Student: The target is a YbaK/aminoacyl-tRNA synthetase-associated domain-containing protein from Streptomyces, and the design is a 64-residue minibinder.

Target: MRGHPASEAAKCIVLRVKVDRRTTRHVLAVVPGDRRVDLAAVRALFAARYAGFSDPETAERLARAAPGTVLPFSFDPGLELVADPDVVARPRLYFNAARLDRSLLISGADYERLAKPRIERIAAPAPG

Starting design: QDVEFEVAKLLGRLMYRNPGPKSIELTLFTKDKPSRIILNRKKINGKEKVYIYFDGEIFIIELE

A model of the two together, with the target as the first chain:
């Protein structure tokens, strides 16, 4: 790819969080590229009955992006932005620029200032 | 090309909505050489504006 480690990439995943029978919230989860989203942690964070990946149509609508092109920013008030602390702590943070052959680099600190994410431990530990 | 302009504009509107930072710089990597996207918040005549510098062009988003 661009010669950067996966740990410096922002992986962006739209989640569906069913809090109770009547309340569903959608979350844009941002974790380091070499980590998985900890769905149990997300479920606990929202005191929810269920947390899982959104269906592709909902993800594209809320993220205003085609598959594989989701930016680590929310442009929709119905999409809550939650970033793992290890994302905003990176000196160099890479993400796709709405195309698979384009990437952007920003500091994690500037990402935090620009995007204003809720910061919560939602990345599972890296393997090994 | 047109996608990169749209991303820069989205980030500028986001900076407009999220007061605080005065300057944000991003590096855009393509197949060729990298280029910069620079977002600057300026206050002119009591009005805040966001200047977006991208690939030799300047776009301005006004804050109210």
């Amino acid at each position: 790819m661009r010669g950067h480690p996966a740990s410096e990439a922002a992986k962006c995943i739209v989640l569906r969080v069913k809090v109770d029978r009547r309340t569903t919230r959608h979350v844009l989860a941002v974790v380091p590229g070499d980590r998985r989203v900890d769905l149990a942690a997300v479920r606990a964070l929202f005191a929810a009955r269920y947390a899982g990946f959104s269906d592709p149509e909902t993800a594209e609508r809320l993220a205003r992006a085609a598959p594989g092109t989701v930016l680590p920013f929310s442009f929709d008030p119905g999409l809550e932005l939650v970033a793992d602390p290890d994302v905003v702590a990176r000196p160099r943070l890479y993400f796709n620029a709405a195309r698979l052959d384009r990437s952007l680099l920003i500091s994690g600190a500037d990402y935090e200032r620009l995007a204003k994410p809720r910061i919560e431990r939602i990345a599972a530990p890296a393997p090994g | 090309q047109d996608v990169e302009f749209e991303v820069a504009k989205l980030l500028g509107r986001l900076m407009y909505r999220n007061p605080g930072p005065k300057s944000i710089e991003l590096t855009l990597f393509t197949k060729d050489k990298p280029s910069r996207i620079i977002l600057n918040r300026k206050k002119i005549n009591g009005k805040e504006k966001v200047y977006i510098y991208f690939d030799g062009e300047i776009f301005i988003i006004e804050l109210e």

How does the binder sit?

Tutor: All structures and outcomes here are computed predictions, not laboratory measurements. The binder's first strand pairs with a target strand, T27 and F29 making backbone hydrogen bonds to target L105 and S103. Alongside, binder L26 and L28 rest against target L104. The first helix lays L10, L11, L14 and M15 across a hydrophobic patch formed by target F73, F75 and L114, while binder E4 forms a salt bridge with target R102.

Student: What does the first trial, L10V/E25M/F29S/K31L, do?

Tutor: It is predicted to be very damaging, leaving no reliable pose. Serine removes the ring that lay against target Y94 and L105, and valine shortens the side chain meeting target F75. Either loss could matter.

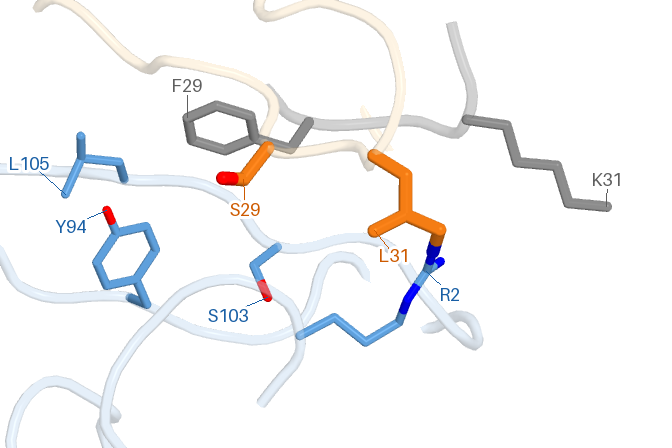
F29S and K31L near target Y94, S103 and L105, with old side chains gray, new ones orange and target residues blue. Here and below, any dashes link polar atoms that lie close in one sampled model; the description keeps to bonds found in a majority of the models.

Student: And V3Q/P21A/T27K/K31E?

Tutor: That ranks lower than the start. Binder K27 preserves the strand pairing, but Q3 loses target A98, and A21 touches target L114 instead of R113. No single change can be blamed.

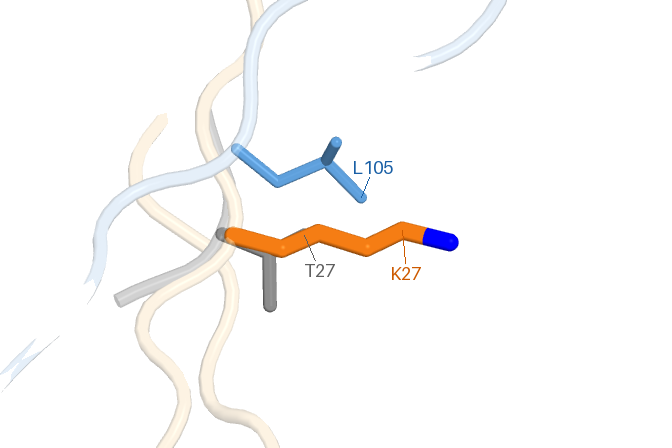
T27K beside target L105.

Student: What about E4K/N18F/L26G/F29W?

Tutor: The modelled interface deteriorates sharply, and the binder cannot be placed with confidence. Lysine puts a positive charge where glutamate paired with target R102, and glycine strips away the side chain that met target F95, L104 and I106. Both are plausible causes.

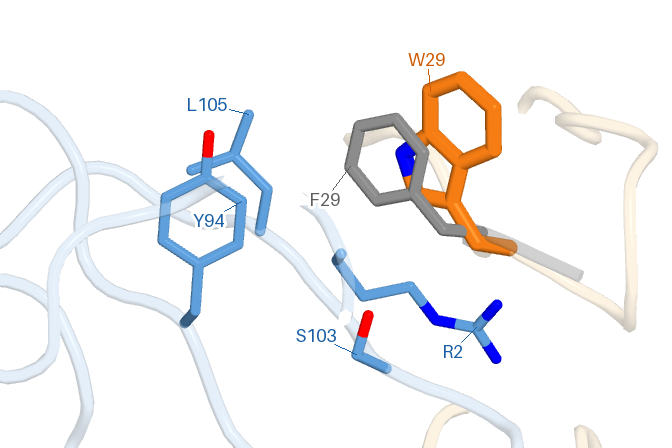
F29W, overlaid on the earlier pose, near target Y94, S103 and L105.

Student: How does E4Q/P21T/L26F/T30N fare?

Tutor: It is predicted to be tolerated, without gain, so the start remains the current lead. The salt bridge disappears, but binder N30 hydrogen-bonds to target R102, and binder K31 gains a backbone bond to target D101. Gains and losses may cancel.

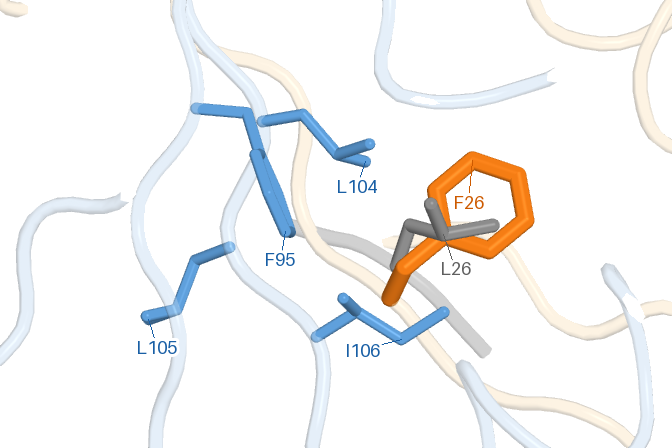
L26F among target F95, L104 and I106.

Student: What happens with E4P/P19I/T30Y?

Tutor: It is predicted to bind far worse, with no dependable pose. Proline at position 4 removes the salt bridge and may disturb the helix, while tyrosine could crowd target R102, where the smaller threonine rested.

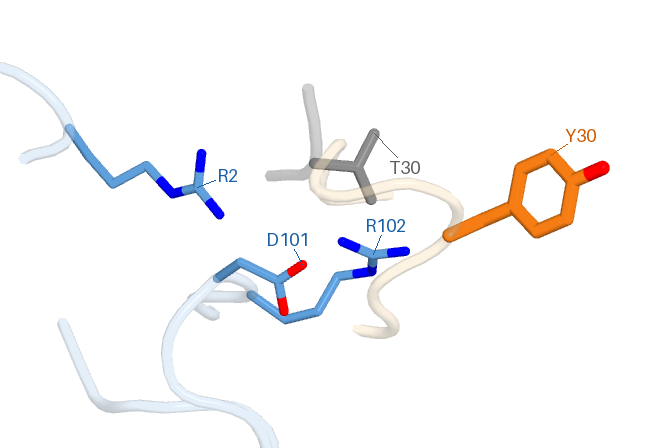
T30Y, overlaid on the earlier pose, near target D101 and R102.

Student: And M15V/I37V/L63P?

Tutor: This is computed to be strongly unfavorable. The binder shifts, with position 15 moving from target L114 to L104, and binder I24 and L26 losing target D110 and F95. The smaller valines or the proline might alter the binder's own packing.

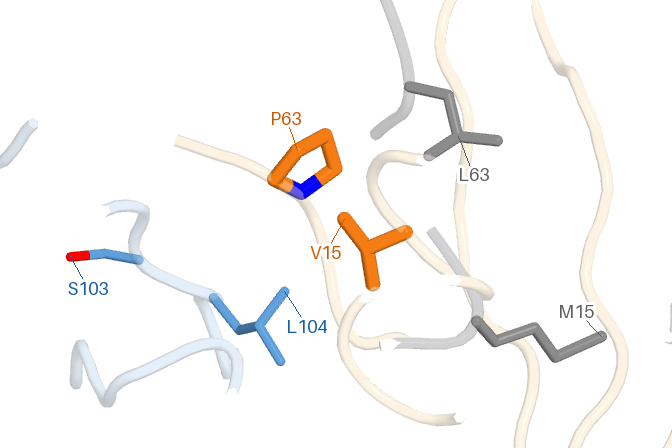
M15V and L63P near target S103 and L104, with the old binder overlaid on the new pose.

Student: What does R17E/L26I/F29Y give?

Tutor: It ranks far lower. There is no trustworthy pose to explain why. The changes reverse a charge near target F75 and reshape two side chains on the pairing strand, and this trial cannot separate their effects.

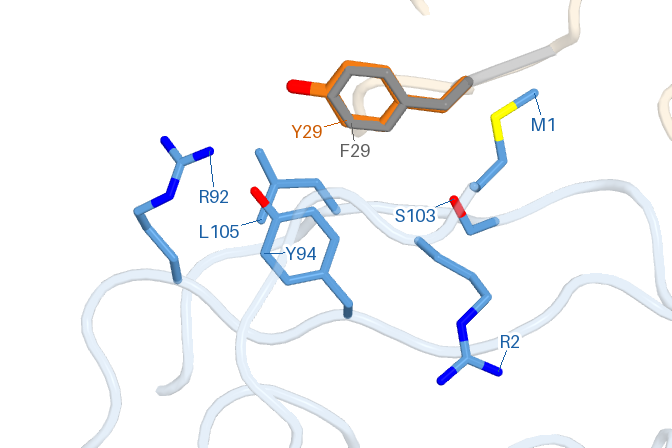
F29Y near target R92, Y94 and L105.

Student: How about V3E alone?

Tutor: It is predicted to be advantageous and becomes the current lead. Valine touched target A98 and R99, whereas glutamate rests against A98. Attraction to the nearby positive R99 might help, although no salt bridge appears.

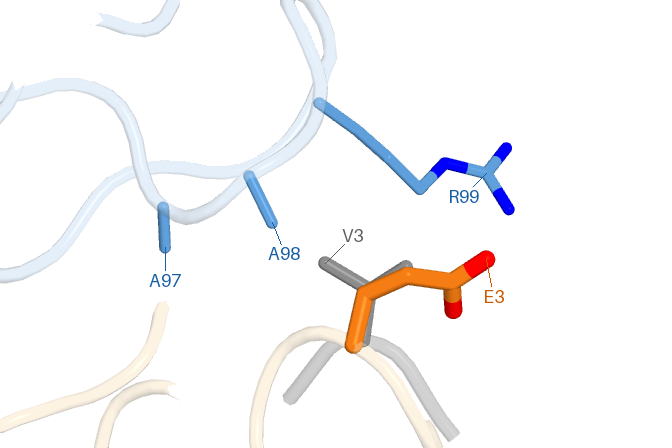
V3E beside target A97, A98 and R99.

Student: What about adding L10R/G12A/N18Q?

Tutor: The modelled interface improves, and all three changes carry forward. Binder R10 keeps leucine's contact with target F75 and adds hydrogen bonds to the backbone of target A63 and R64. Arginine can do both because it has a hydrocarbon stem and a polar tip. Binder Q18 retains asparagine's contacts with target L114 and K116, while A12 makes no lasting contact but may steady the helix. Arginine is a tempting explanation, though it is not isolated.

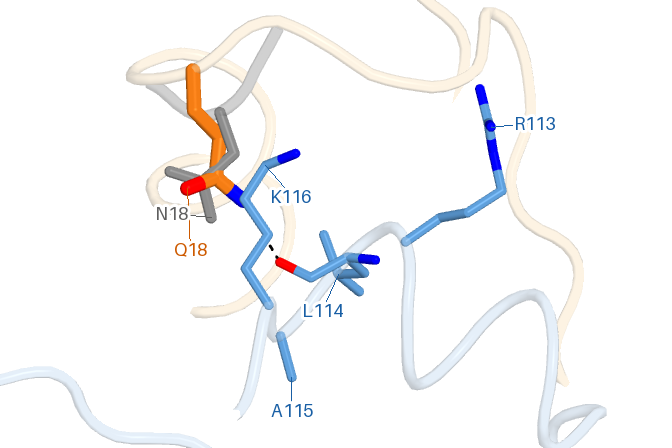
N18Q near target R113, L114 and K116.

Student: And F29Y by itself?

Tutor: It ranks about level with the current lead and is not kept. Either ring lies against target H4, Y94 and L105, so the hydroxyl seems to add little.

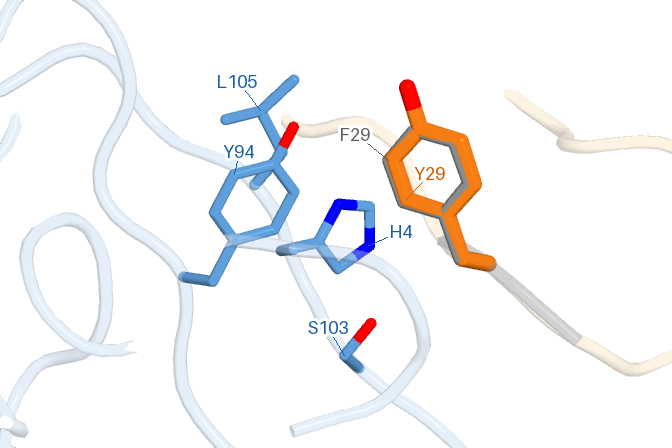
F29Y among target H4, Y94 and L105.

Student: What comes of E4N/M15Y/Q18E/L28E?

Tutor: It is predicted to be severely damaging, and no convincing pose emerges. L28E puts a charge where leucine met the hydrophobic target L104, which is probably costly. The salt bridge to target R102 is also removed, and tyrosine adds bulk near target L114.

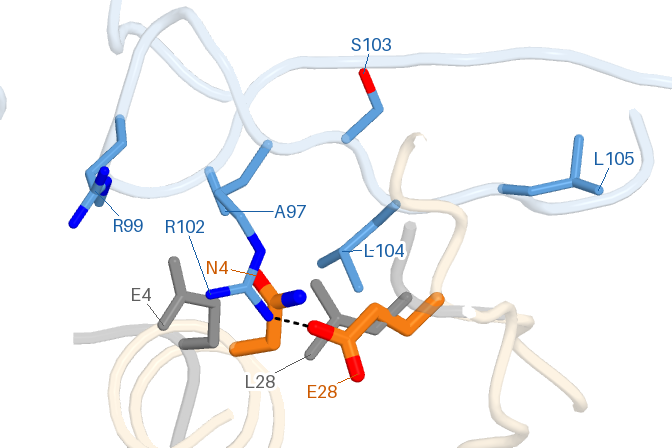
E4N and L28E near target R99, R102 and L104.

Student: How does E4I/P21I/E25P/I61V do?

Tutor: It is predicted to bind better and becomes the current lead. Binder I4 gives up the salt bridge but lies against target A97 and R102, while I21 reaches target L114 as well as R113. Binder P25 only grazes the target, and V61 makes no steady contact. Broader nonpolar packing may outweigh the lost polar bonds, which include the one from binder Q18 to target L114.

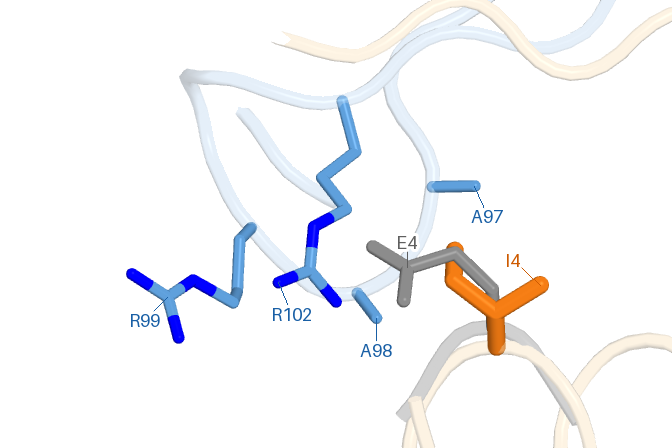
E4I beside target A97, R99 and R102.

Student: What does F29Y do in this background?

Tutor: It is again predicted to be tolerated, and the current lead stands. The ring contacts and the backbone bond to target S103 persist. This suggests that the earlier R17E/L26I/F29Y result owed more to its other changes, or to the combination.

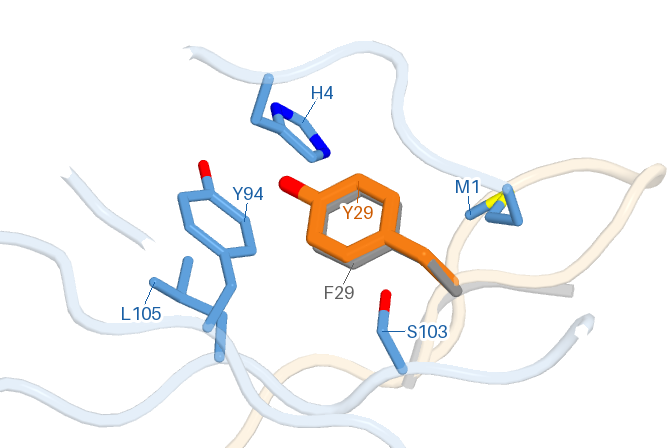
F29Y near target H4, Y94, S103 and L105.

Student: And E3M/Q18W/L26I/T27W?

Tutor: That is computed to be unfavorable. Both tryptophans preserve the existing contacts, and W18 even restores the hydrogen bond to target L114. However, position 3 loses its charge and its contact with target R99, and I26 touches target L104 instead of I106. Those differences may account for the decline.

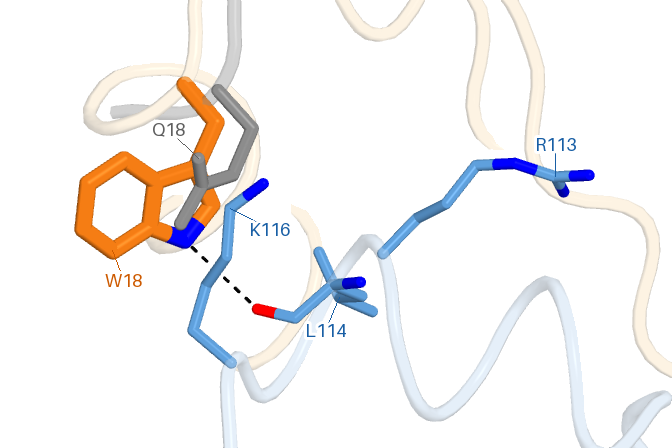
Q18W beside target R113, L114 and K116.

Student: What about I4L/R17Y/I21V/L28F?

Tutor: The modelled interface deteriorates. Binder L4 leaves target A97 and R102 for L104, while F28 spreads onto R102. Binder positions 14, 18 and 21 all lose target L114, although I24 picks it up. Side-chain shape seems to matter even among hydrophobic residues.

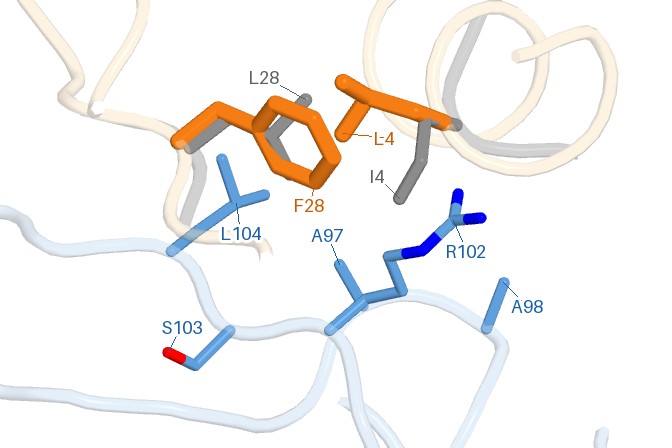
I4L and L28F near target A97, R102 and L104.

Student: How does L26F fare alone?

Tutor: It is predicted to bind about as well, and is not carried forward. The ring reaches target F95 and L104 in addition to I106, but binder L14 and I21 lose target L114. Packing appears to be redistributed without net benefit.

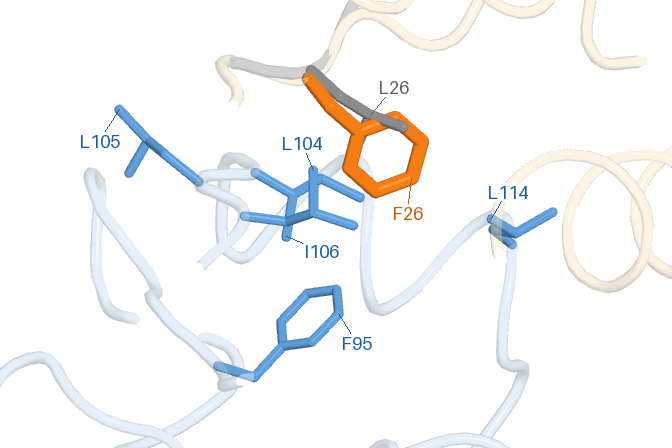
L26F among target F95, L104, I106 and L114.

Student: And Q18D/I24G/L26M?

Tutor: It ranks lower than the current lead. Binder D18 gains a salt bridge to target K116, but glycine removes the side chain that lay on target I106 and D110. The binder shifts, and M26 meets target D110, R113 and L114 instead of I106. The new charge pairing apparently cannot offset the disturbed packing.

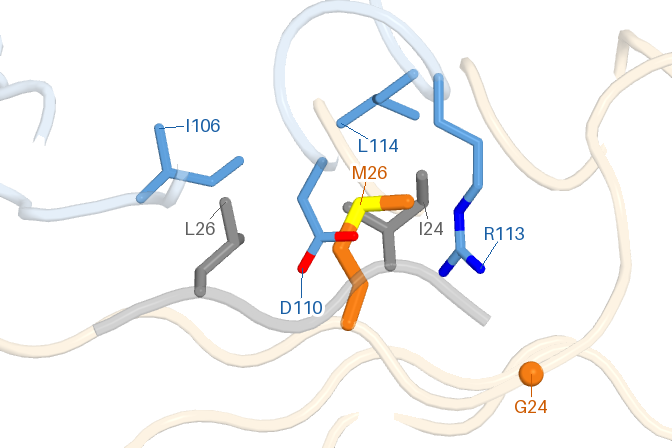
L26M and I24G near target I106, D110, R113 and L114, with the old binder overlaid on the new pose.

Student: Which design is best overall?

Tutor: The one combining V3E/E4I/L10R/G12A/N18Q/P21I/E25P/I61V. It ranks far higher than the start, and its interface is predicted with confidence.

Final design: QDEIFEVAKRLARLMYRQPGIKSIPLTLFTKDKPSRIILNRKKINGKEKVYIYFDGEIFIVELE

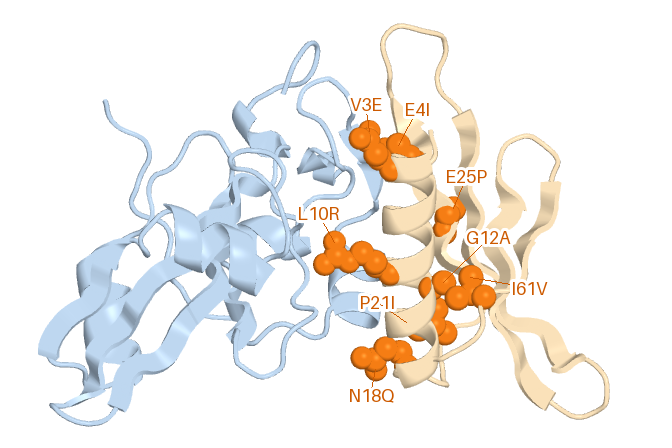
The final complex, with the target pale blue, the binder pale orange and side chains that differ from the start as orange spheres.

Student: So what does this target want from a binder?

Tutor: The predictions favor a strand whose backbone at positions 27 and 29 pairs with target L105 and S103. Around those bonds they favor hydrophobic side chains: isoleucine at 24 and leucine or phenylalanine at 26 against target I106, leucine at 28 against target L104, and phenylalanine or tyrosine at 29 against target Y94.

On the helix, they favor nonpolar V7, L11 and L14 over target L71, F73, F75 and L114, and glutamate at 3 near target R99, the only improvement traced to a single change. Arginine at 10, glutamine at 18 and isoleucines at 4 and 21 belong to favorable combinations, and the salt bridge from position 4 appears dispensable.

The predictions argue against glycine or serine in place of the strand's large side chains, a charge at 28, proline at 4, and thinner packing around target L114. Each of those warnings is an inference from changes made in groups.